Student: The target is glutathione peroxidase from Erythrobacteraceae: MTDDTKAEETKPQTPPMQLSVNPKSQHFDVDVLQRGVGIKFKDRVRTDIEEYNIPEGWVRVQAGKTVDRNGNPLTLKLNGPVEAWFEDLGDNPPVAKAG

The starting antibody Fv, with heavy (HC) and light (LC) chains each numbered sequentially, is: VH: EVQLQESGPSLVKPSQTLSLTCSVTGDPDEDSTWSWIRKFPGNKLEYMGYIDYKGNTDYHPSLKSRISITRDTSKNQHYLQLSSVTTEDTATYYCANNSGDYWGEGTLVTVSA VL: DIVLTQSPATLSVTPGDSVSLSCRASQSVSWRLHWYQQKSHESPRLLIKYIAIRASGIPSRFSGSGSGTDFTLSINSVETEDFGMYFCQQSKSSTVTFGGGTKLEIK

In silico complex, binder last:
């Protein structure tokens, strides 16, 4: 493999199958996030999602003072179908969705 | 095209209860968390509190004794009540979704005798 | 409560200048730091969420950086439409707070 002279690289056409805005998450990717990622959850476009997982079908949103069973403040996990796309690809971008 | 619009009185007398309605139109998300924010003269913003889709609320500590946020999901409305107002509650009141992507136009409420 | 201190209070610039606005938190807000613009007689507009992520439709001349307690909003080549108030906001605590604001005005 001697392809270290690429003049231009193509950027991904669909977002990752899991993505988080949390910098400590293994699914954080600032380059992906800066392109703008549109997210649809249960057929509605959402702007408040902090993490999604397309294959498992869930999102996480900030839920204020909602706590887990140990009393720790956490995001609220909502189950349902998830789709995502890059906002920098114009009209009708390719959509990441469960296979 | 979610749109938010505040409504209610523009003048309230001291010691009365300020009551505002936020009406949400377009394609509102039933799982959204809704917030009230106010802007004082002098360009200071105060987050007043929120209500989530399960009806849980949380309020700024300075307001806890006199604030109530409620909702009617069948009408796509949520409400702010602030009791025992003083002239220091004069502000422009906004409703917004909690992530801040959608805001109402704001309504100025003056508290004056 | 987490106090957010913004500086400078007023920044006078000529269109085309590049500027940096500071927001300092009294304790760590981790990654839940956001920036809003508010022009006269308008509602606040979300510019930057989670330190560095531009909200939908925000021009690339706006960028954010920082960590922990020190955050910066940068505007590369200010345009005439950018004049107005800029606020930082933290949402790490359930008691959400705003900074006191920076007024960006024409010189």
């Amino acid at each position: 493999m001697t392809d270290d002279t690429k003049a231009e690289e193509t950027k991904p056409q669909t977002p990752p199958m899991q993505l988080s805005v949390n910098p400590k998450s293994q699914h954080f990717d600032v380059d992906v996030l800066q392109r703008g990622v549109g997210i649809k959850f249960k057929d509605r476009v959402r702007t408040d999602i902090e993490e999604y997982n397309i294959p498992e079908g869930w999102v996480r949103v900030q839920a204020g003072k909602t706590v887990d069973r140990n009393g720790n403040p956490l995001t609220l996990k909502l189950n349902g179908p998830v789709e995502a796309w890059f906002e920098d690809l114009g009209d009708n971008p390719p959509v990441a969705k469960a296979g | 095209e979610v749109q938010l619009q505040e409504s209610g009185p523009s003048l309230v007398k001291p010691s009365q209860t300020l009551s505002l309605t936020c009406s949400v139109t377009g394609d509102p998300d039933e799982d959204s968390t809704w917030s009230w924010i106010r802007k004082f003269p002098g360009n200071k913003l105060e987050y007043m509190g929120y209500i989530d889709y399960k009806g849980n609320t949380d309020y700024h500590p300075s307001l806890k004794s006199r604030i109530s946020i409620t909702r009617d999901t069948s009408k796509n409305q949520h409400y702010l009540q602030l009791s025992s107002v003083t002239t220091e509650d004069t502000a422009t009141y906004y409703c917004a979704n909690n992530s801040g992507d959608y805001w109402g136009e704001g309504t100025l409420v003056t508290v004056s005798a | 409560d987490i106090v957010l201190t913004q500086s400078p209070a007023t920044l006078s610039v000529t269109p085309g200048d590049s500027v940096s606005l500071s927001c300092r938190a009294s304790q760590s807000v981790s990654w839940r730091l956001h920036w809003y613009q508010q022009k006269s007689h308008e509602s606040p507009r979300l510019l930057i969420k989670y330190i560095a992520i531009r909200a939908s439709g925000i021009p690339s001349r706006f960028s954010g950086s920082g960590s922990g307690t020190d955050f910066t909003l940068s505007i590369n080549s200010v345009e005439t439409e950018d004049f107005g108030m800029y606020f930082c906001q933290q949402s790490k605590s359930s008691t959400v707070t705003f900074g006191g604001g920076t007024k960006l005005e024409i010189k």

Tutor: The structures are modeled, so every binding effect is a prediction, not a measurement.

Student: What's the binding outcome of LC R32K/S94E?

Tutor: No meaningful shift is predicted. LC Lys32 keeps the salt bridge to target Glu50 but loses target Gln62, while LC Glu94 only grazes target Lys65, where serine packed. The starting design remains the parent.

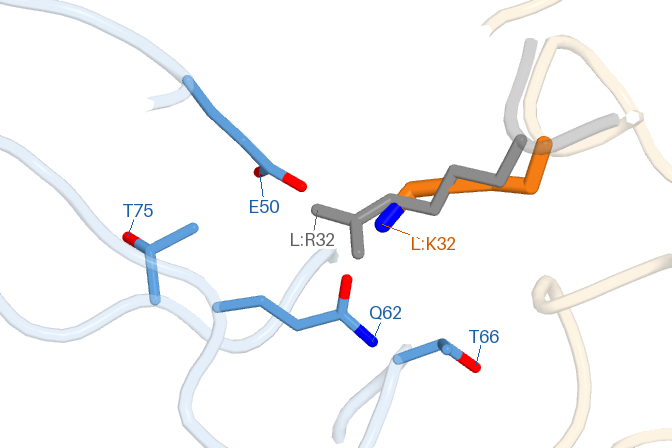
LC R32K near target Glu50, Gln62, Thr66 and Thr75, with the old side chain gray, the new orange and the target blue. These views use one predicted model apiece and draw its polar contacts as dashes; the description keeps to bonds found in a majority of the models.

Student: I only have budget for variants that improve binding. Does HC S99A qualify?

Tutor: It doesn't; predicted binding is flat. Alanine rests against target Asp48 as serine does, suggesting the hydroxyl is dispensable.

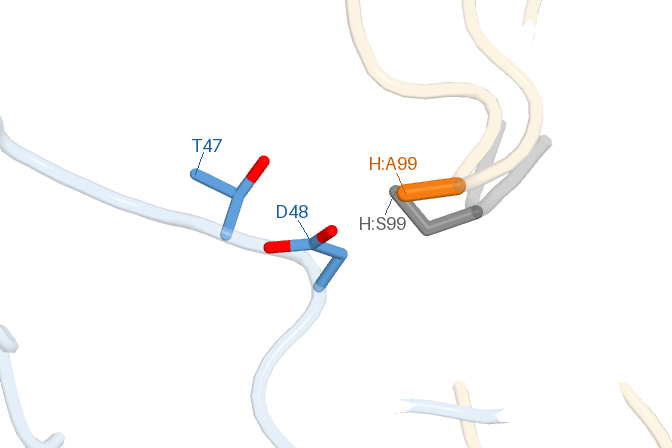
HC S99A beside target Thr47 and Asp48.

Student: If we introduce HC S99H/D101T, should we expect improvement?

Tutor: No, expect no meaningful change. HC His99 still meets target Asp48, and HC Thr101 preserves the hydrogen bond to target Thr47 without a charge.

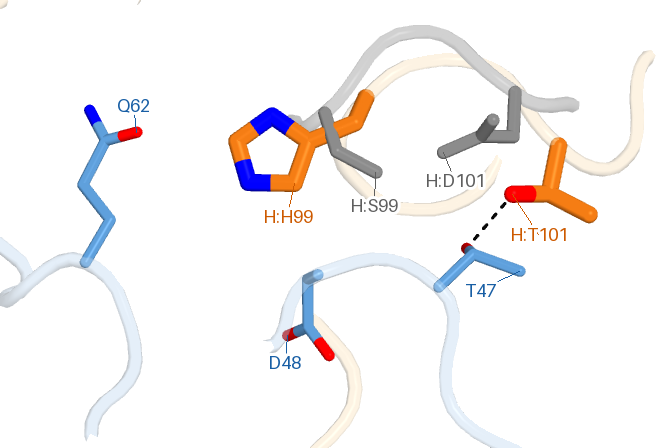
HC S99H/D101T with target Thr47, Asp48 and Gln62.

Student: What comes of HC E30W/Y50T?

Tutor: No real shift in modeled binding. HC residue 30 still only brushes target Arg44. HC Thr50 packs against target Lys65, replacing tyrosine's hydrogen bond to that backbone and its contact with target Gly64.

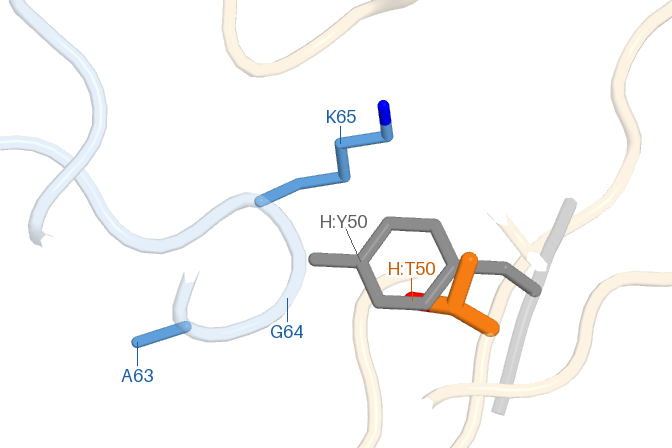
HC Y50T beside target Ala63, Gly64 and Lys65.

Student: Does HC D27E/P28S earn a place in my budget?

Tutor: It doesn't; predicted binding goes down. Both positions let go of target Arg44, losing backbone hydrogen bonds and a salt bridge, and HC Asp29 loses target Arg46. The loop's shape probably matters, since keeping the charge isn't enough.

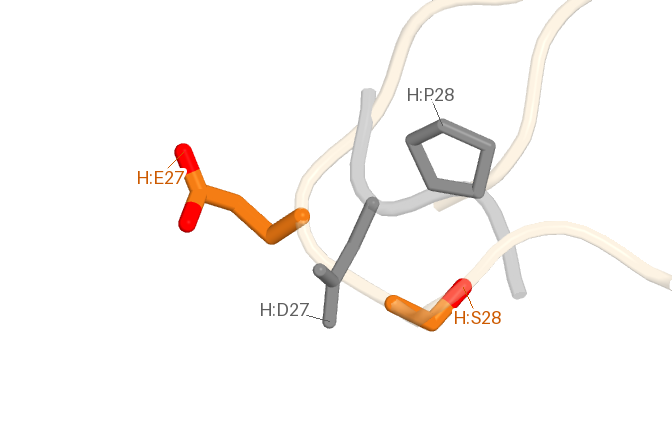
HC D27E/P28S, with the old binder laid onto the new pose and no target residue near enough to draw.

Student: Should we expect LC W31Y/K92Q to help?

Tutor: Yes, improvement is expected, and this becomes the parent. LC Tyr31 keeps tryptophan's packing against target Val21, Asn22, Pro23 and Glu50, adding a hydrogen bond to that glutamate. LC Gln92 makes a backbone hydrogen bond with target Gln62, where lysine had no lasting contact. The pose also shifts, rearranging the HC salt bridges, so neither mutation gets sole credit.

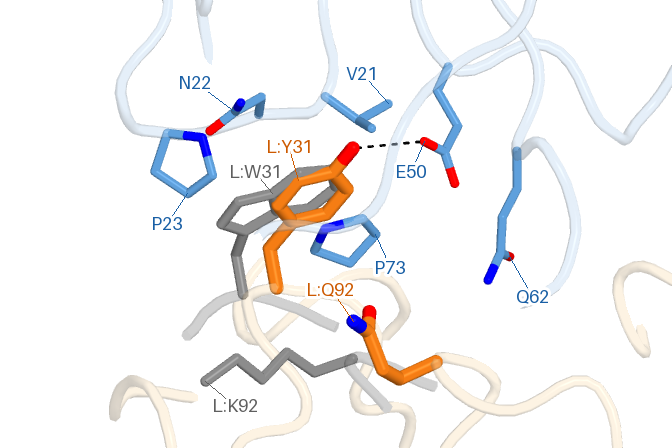
LC W31Y/K92Q with target Val21, Asn22, Pro23, Glu50 and Gln62.

Student: What's the outcome of HC E30L with LC R54N?

Tutor: No meaningful predicted shift. HC Leu30 trades a salt bridge with target Arg44 for nonpolar contact with target Val45. LC Asn54 largely withdraws from target Gln34.

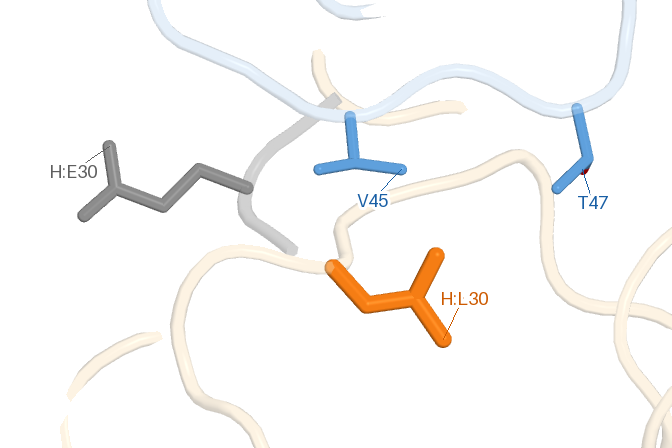
HC E30L near target Val45 and Thr47, with the old binder laid onto the new pose.

Student: Is HC Y53F with LC A52F worth funding?

Tutor: It is; predicted binding goes up, and both carry forward. LC Ala52 hardly reached the target, whereas phenylalanine lies against target Phe28, Val30, Leu33 and Gln34, a largely hydrophobic, partly helical patch. HC residue 53 has no stable contact either way. Covering that patch is a plausible cause, but the mutations aren't separated, and the pose shifts, bringing HC Asp27 and Asp29 into salt bridges with target Arg44.

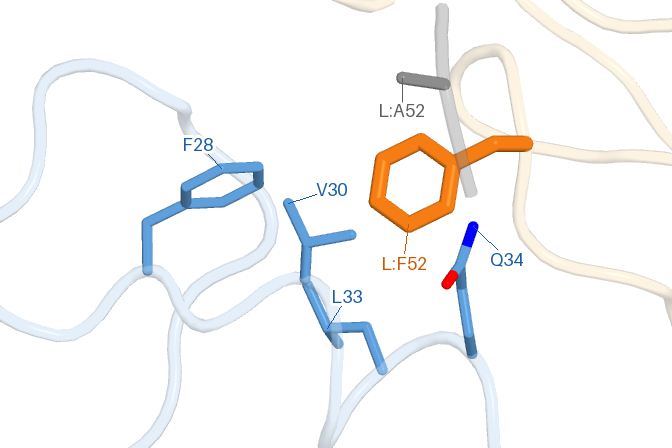
LC A52F with target Phe28, Val30, Leu33 and Gln34.

Student: Would HC S99N with LC S30N improve on this parent?

Tutor: No, expect much the same binding. HC Asn99 adds a hydrogen bond to target Thr47, and LC Asn30 settles against target Pro73. The contacts don't explain why no gain follows.

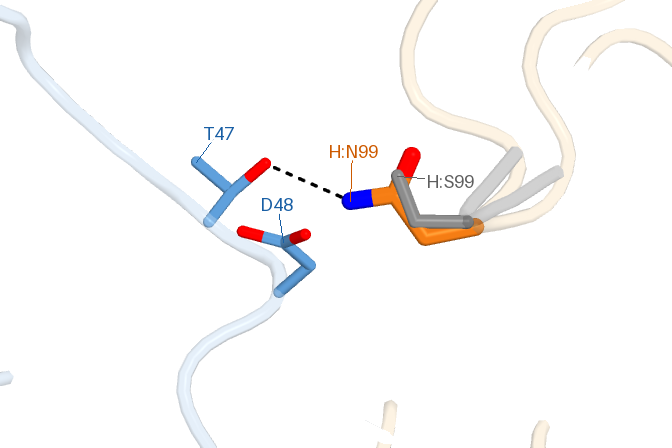
HC S99N beside target Thr47 and Asp48.

Student: How does HC P28I/D29F turn out?

Tutor: No meaningful shift is computed. HC Ile28 loses a backbone hydrogen bond to target Arg44. HC Phe29 replaces salt bridges to target Arg44 and Arg46 with packing, which may compensate, since aromatic rings pair well with arginine.

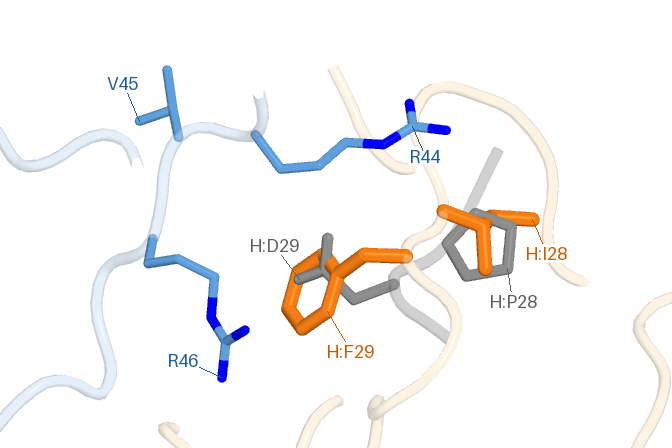
HC P28I/D29F with target Arg44, Val45 and Arg46.

Student: Does LC Y31F/I53T qualify for the budget?

Tutor: It doesn't; modeled binding is flat. LC Phe31 loses target Glu50 but still covers target Val21, Asn22 and Pro23, suggesting the ring matters more than the hydroxyl. The smaller LC Thr53 keeps target Leu33 and gives up target Val21.

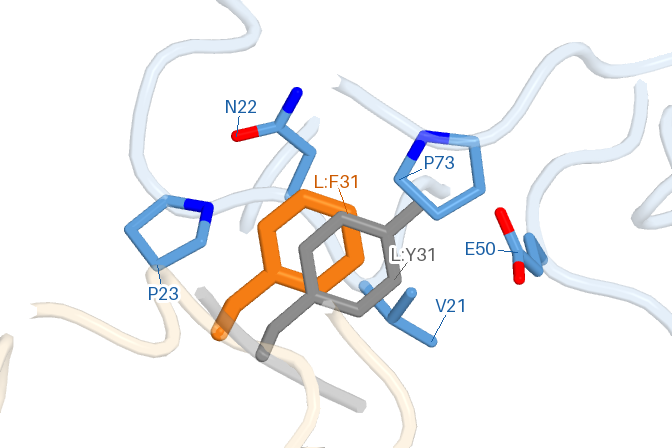
LC Y31F with target Val21, Asn22, Pro23, Glu50 and Pro73.

Student: If we introduce HC D101Q with LC R32E, should the binder improve?

Tutor: No, expect a decline. LC Arg32 formed a salt bridge with target Glu50 and hydrogen bonds to the backbone of target Thr66 and Leu74. Glutamate loses these and puts like charges together. Repulsion is a likely cause, though HC Gln101 also drops the hydrogen bond to target Thr47.

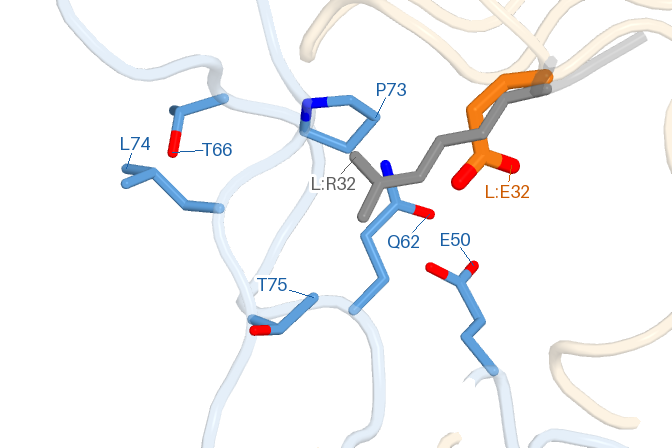
LC R32E with target Glu50, Gln62, Thr66, Pro73 and Leu74.

Student: What does LC I53S/S94R do to binding?

Tutor: Little, by prediction. LC Ser53 holds target Leu33 but not target Val21, as threonine did. LC Arg94 loses a backbone hydrogen bond to target Thr66. New contacts elsewhere, including HC Tyr50 against target Lys65, may offset this.

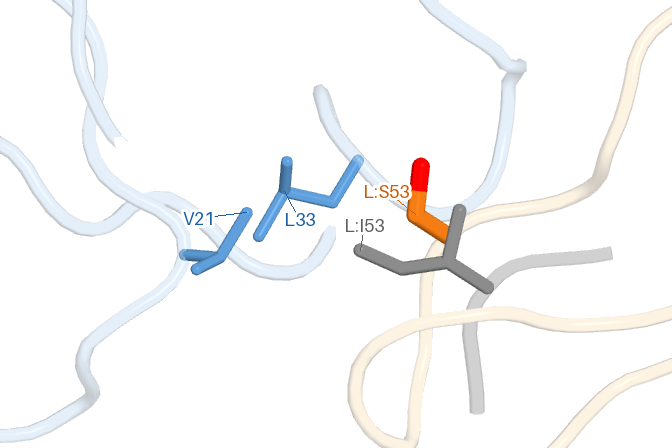
LC I53S beside target Val21 and Leu33.

Student: Should my budget go to HC D27Y/D29Q?

Tutor: No; predicted binding goes down. Both positions lose their salt bridges to target Arg44, and HC residue 29 also loses target Arg46. Unlike the earlier round with HC Phe29, hardly any packing takes their place.

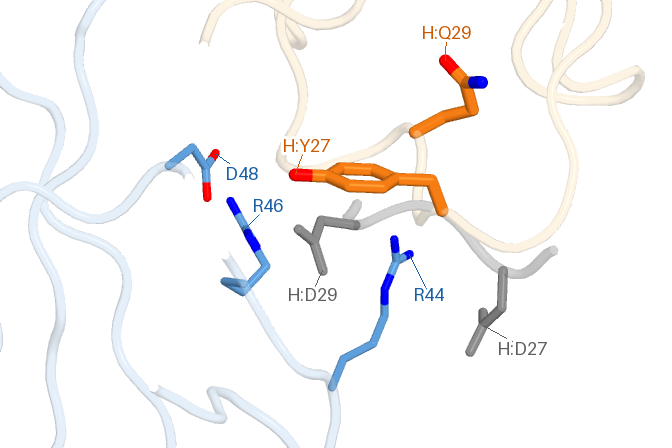
HC D27Y/D29Q near target Arg44, Arg46 and Asp48, with the old binder laid onto the new pose.

Student: Can we expect a gain from HC Y50P with LC S56R?

Tutor: No, expect no meaningful change. HC Tyr50 only skims target Gly64 in this parent, so proline has little contact to lose. LC Arg56 barely reaches target Val45 and Glu87, forming no salt bridge.

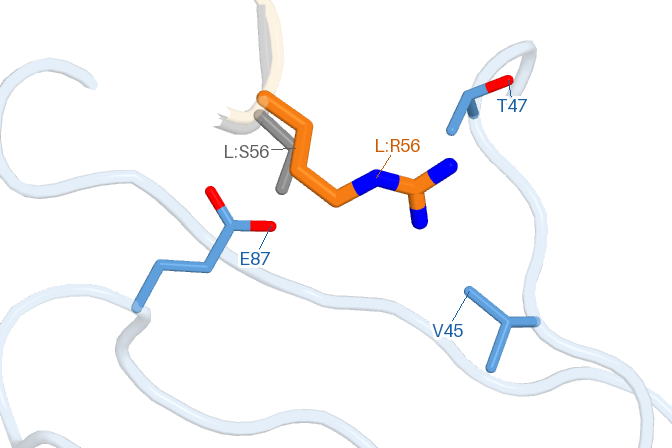
LC S56R near target Val45, Thr47 and Glu87.

Student: What's the binding outcome of HC P28L with LC Y31D?

Tutor: A predicted reduction. LC Asp31 keeps only target Pro23 from the broad surface tyrosine covered, and neighboring LC Arg32 loses several contacts. HC Leu28 retains the backbone hydrogen bond to target Arg44, so the missing ring is the likelier cause, though it isn't isolated.

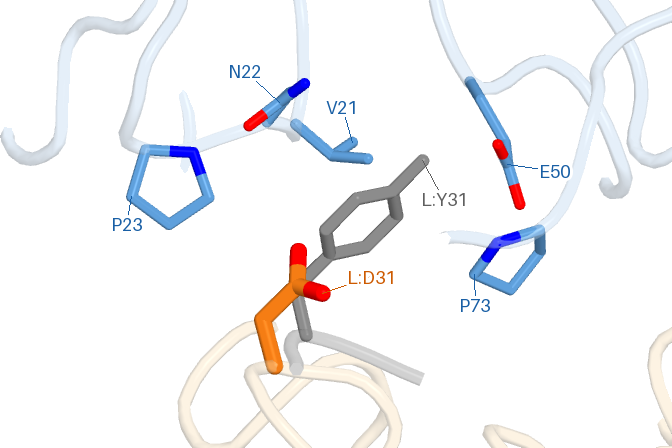
LC Y31D with target Val21, Asn22, Pro23, Glu50 and Pro73.

Student: Does HC P28G make the budget?

Tutor: It doesn't; modeled binding falls. The backbone hydrogen bond to target Arg44 goes, as does HC Asp27's salt bridge. Isoleucine also lost that hydrogen bond without a decline, so glycine's flexibility may be unsettling the loop.

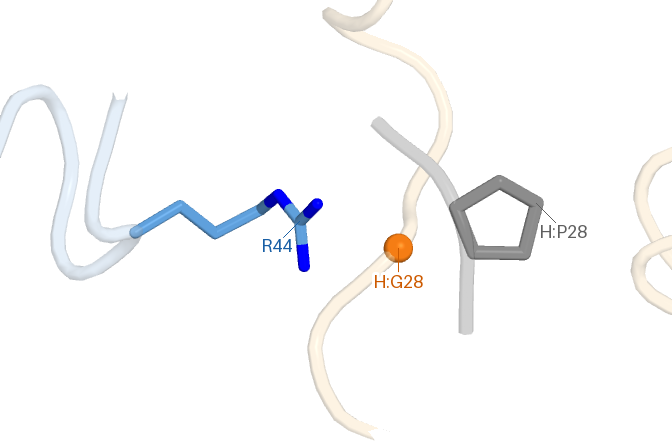
HC P28G beside target Arg44.

Student: If we introduce LC S91D, should we expect improvement?

Tutor: Yes, improvement is expected, and the mutation is kept. Like serine, LC Asp91 hydrogen-bonds to target Gln62, but it adds packing and a salt bridge with target Lys65. HC Tyr47 and Tyr50 also close against that lysine. This apparently outweighs LC Tyr31 losing target Glu50 and Pro73.

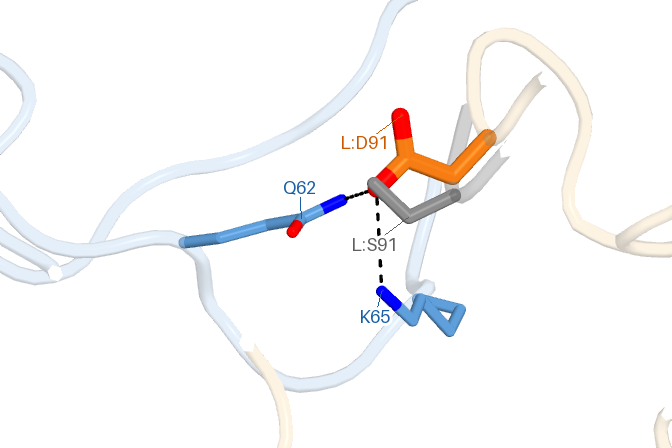
LC S91D with target Gln62 and Lys65.

Student: Which design is best overall?

Tutor: The one carrying HC Y53F and LC W31Y/A52F/S91D/K92Q. It has a confidently modeled interface and is predicted to bind far better than the start: VH: EVQLQESGPSLVKPSQTLSLTCSVTGDPDEDSTWSWIRKFPGNKLEYMGYIDFKGNTDYHPSLKSRISITRDTSKNQHYLQLSSVTTEDTATYYCANNSGDYWGEGTLVTVSA VL: DIVLTQSPATLSVTPGDSVSLSCRASQSVSYRLHWYQQKSHESPRLLIKYIFIRASGIPSRFSGSGSGTDFTLSINSVETEDFGMYFCQQDQSSTVTFGGGTKLEIK

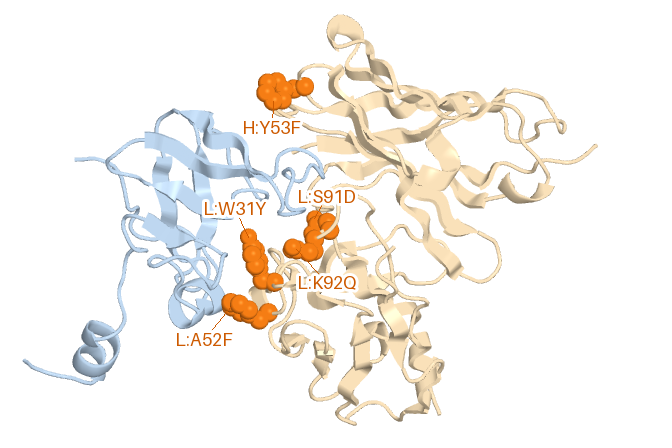
The final complex, with the target pale blue, the binder pale orange and side chains that differ from the start as orange spheres.

Student: So what does this target want from a binder?

Tutor: The predictions favor complementary charges: an acid at LC 91 for target Lys65, a positive side chain at LC 32 for target Glu50, and aspartates at HC 27 and 29 for target Arg44 and Arg46, with HC Pro28 probably steadying their loop. They also favor aromatic rings at LC 31, over target Val21 to Pro23, and at LC 52, on the patch around target Val30 and Leu33.

HC 99 and LC 53 and 94 tolerate the substitutions tried, without predicted gain. The models argue against glycine at HC 28 and, from paired mutations, against acids at LC 31 or 32 and against removing the charges at HC 27 and 29 together.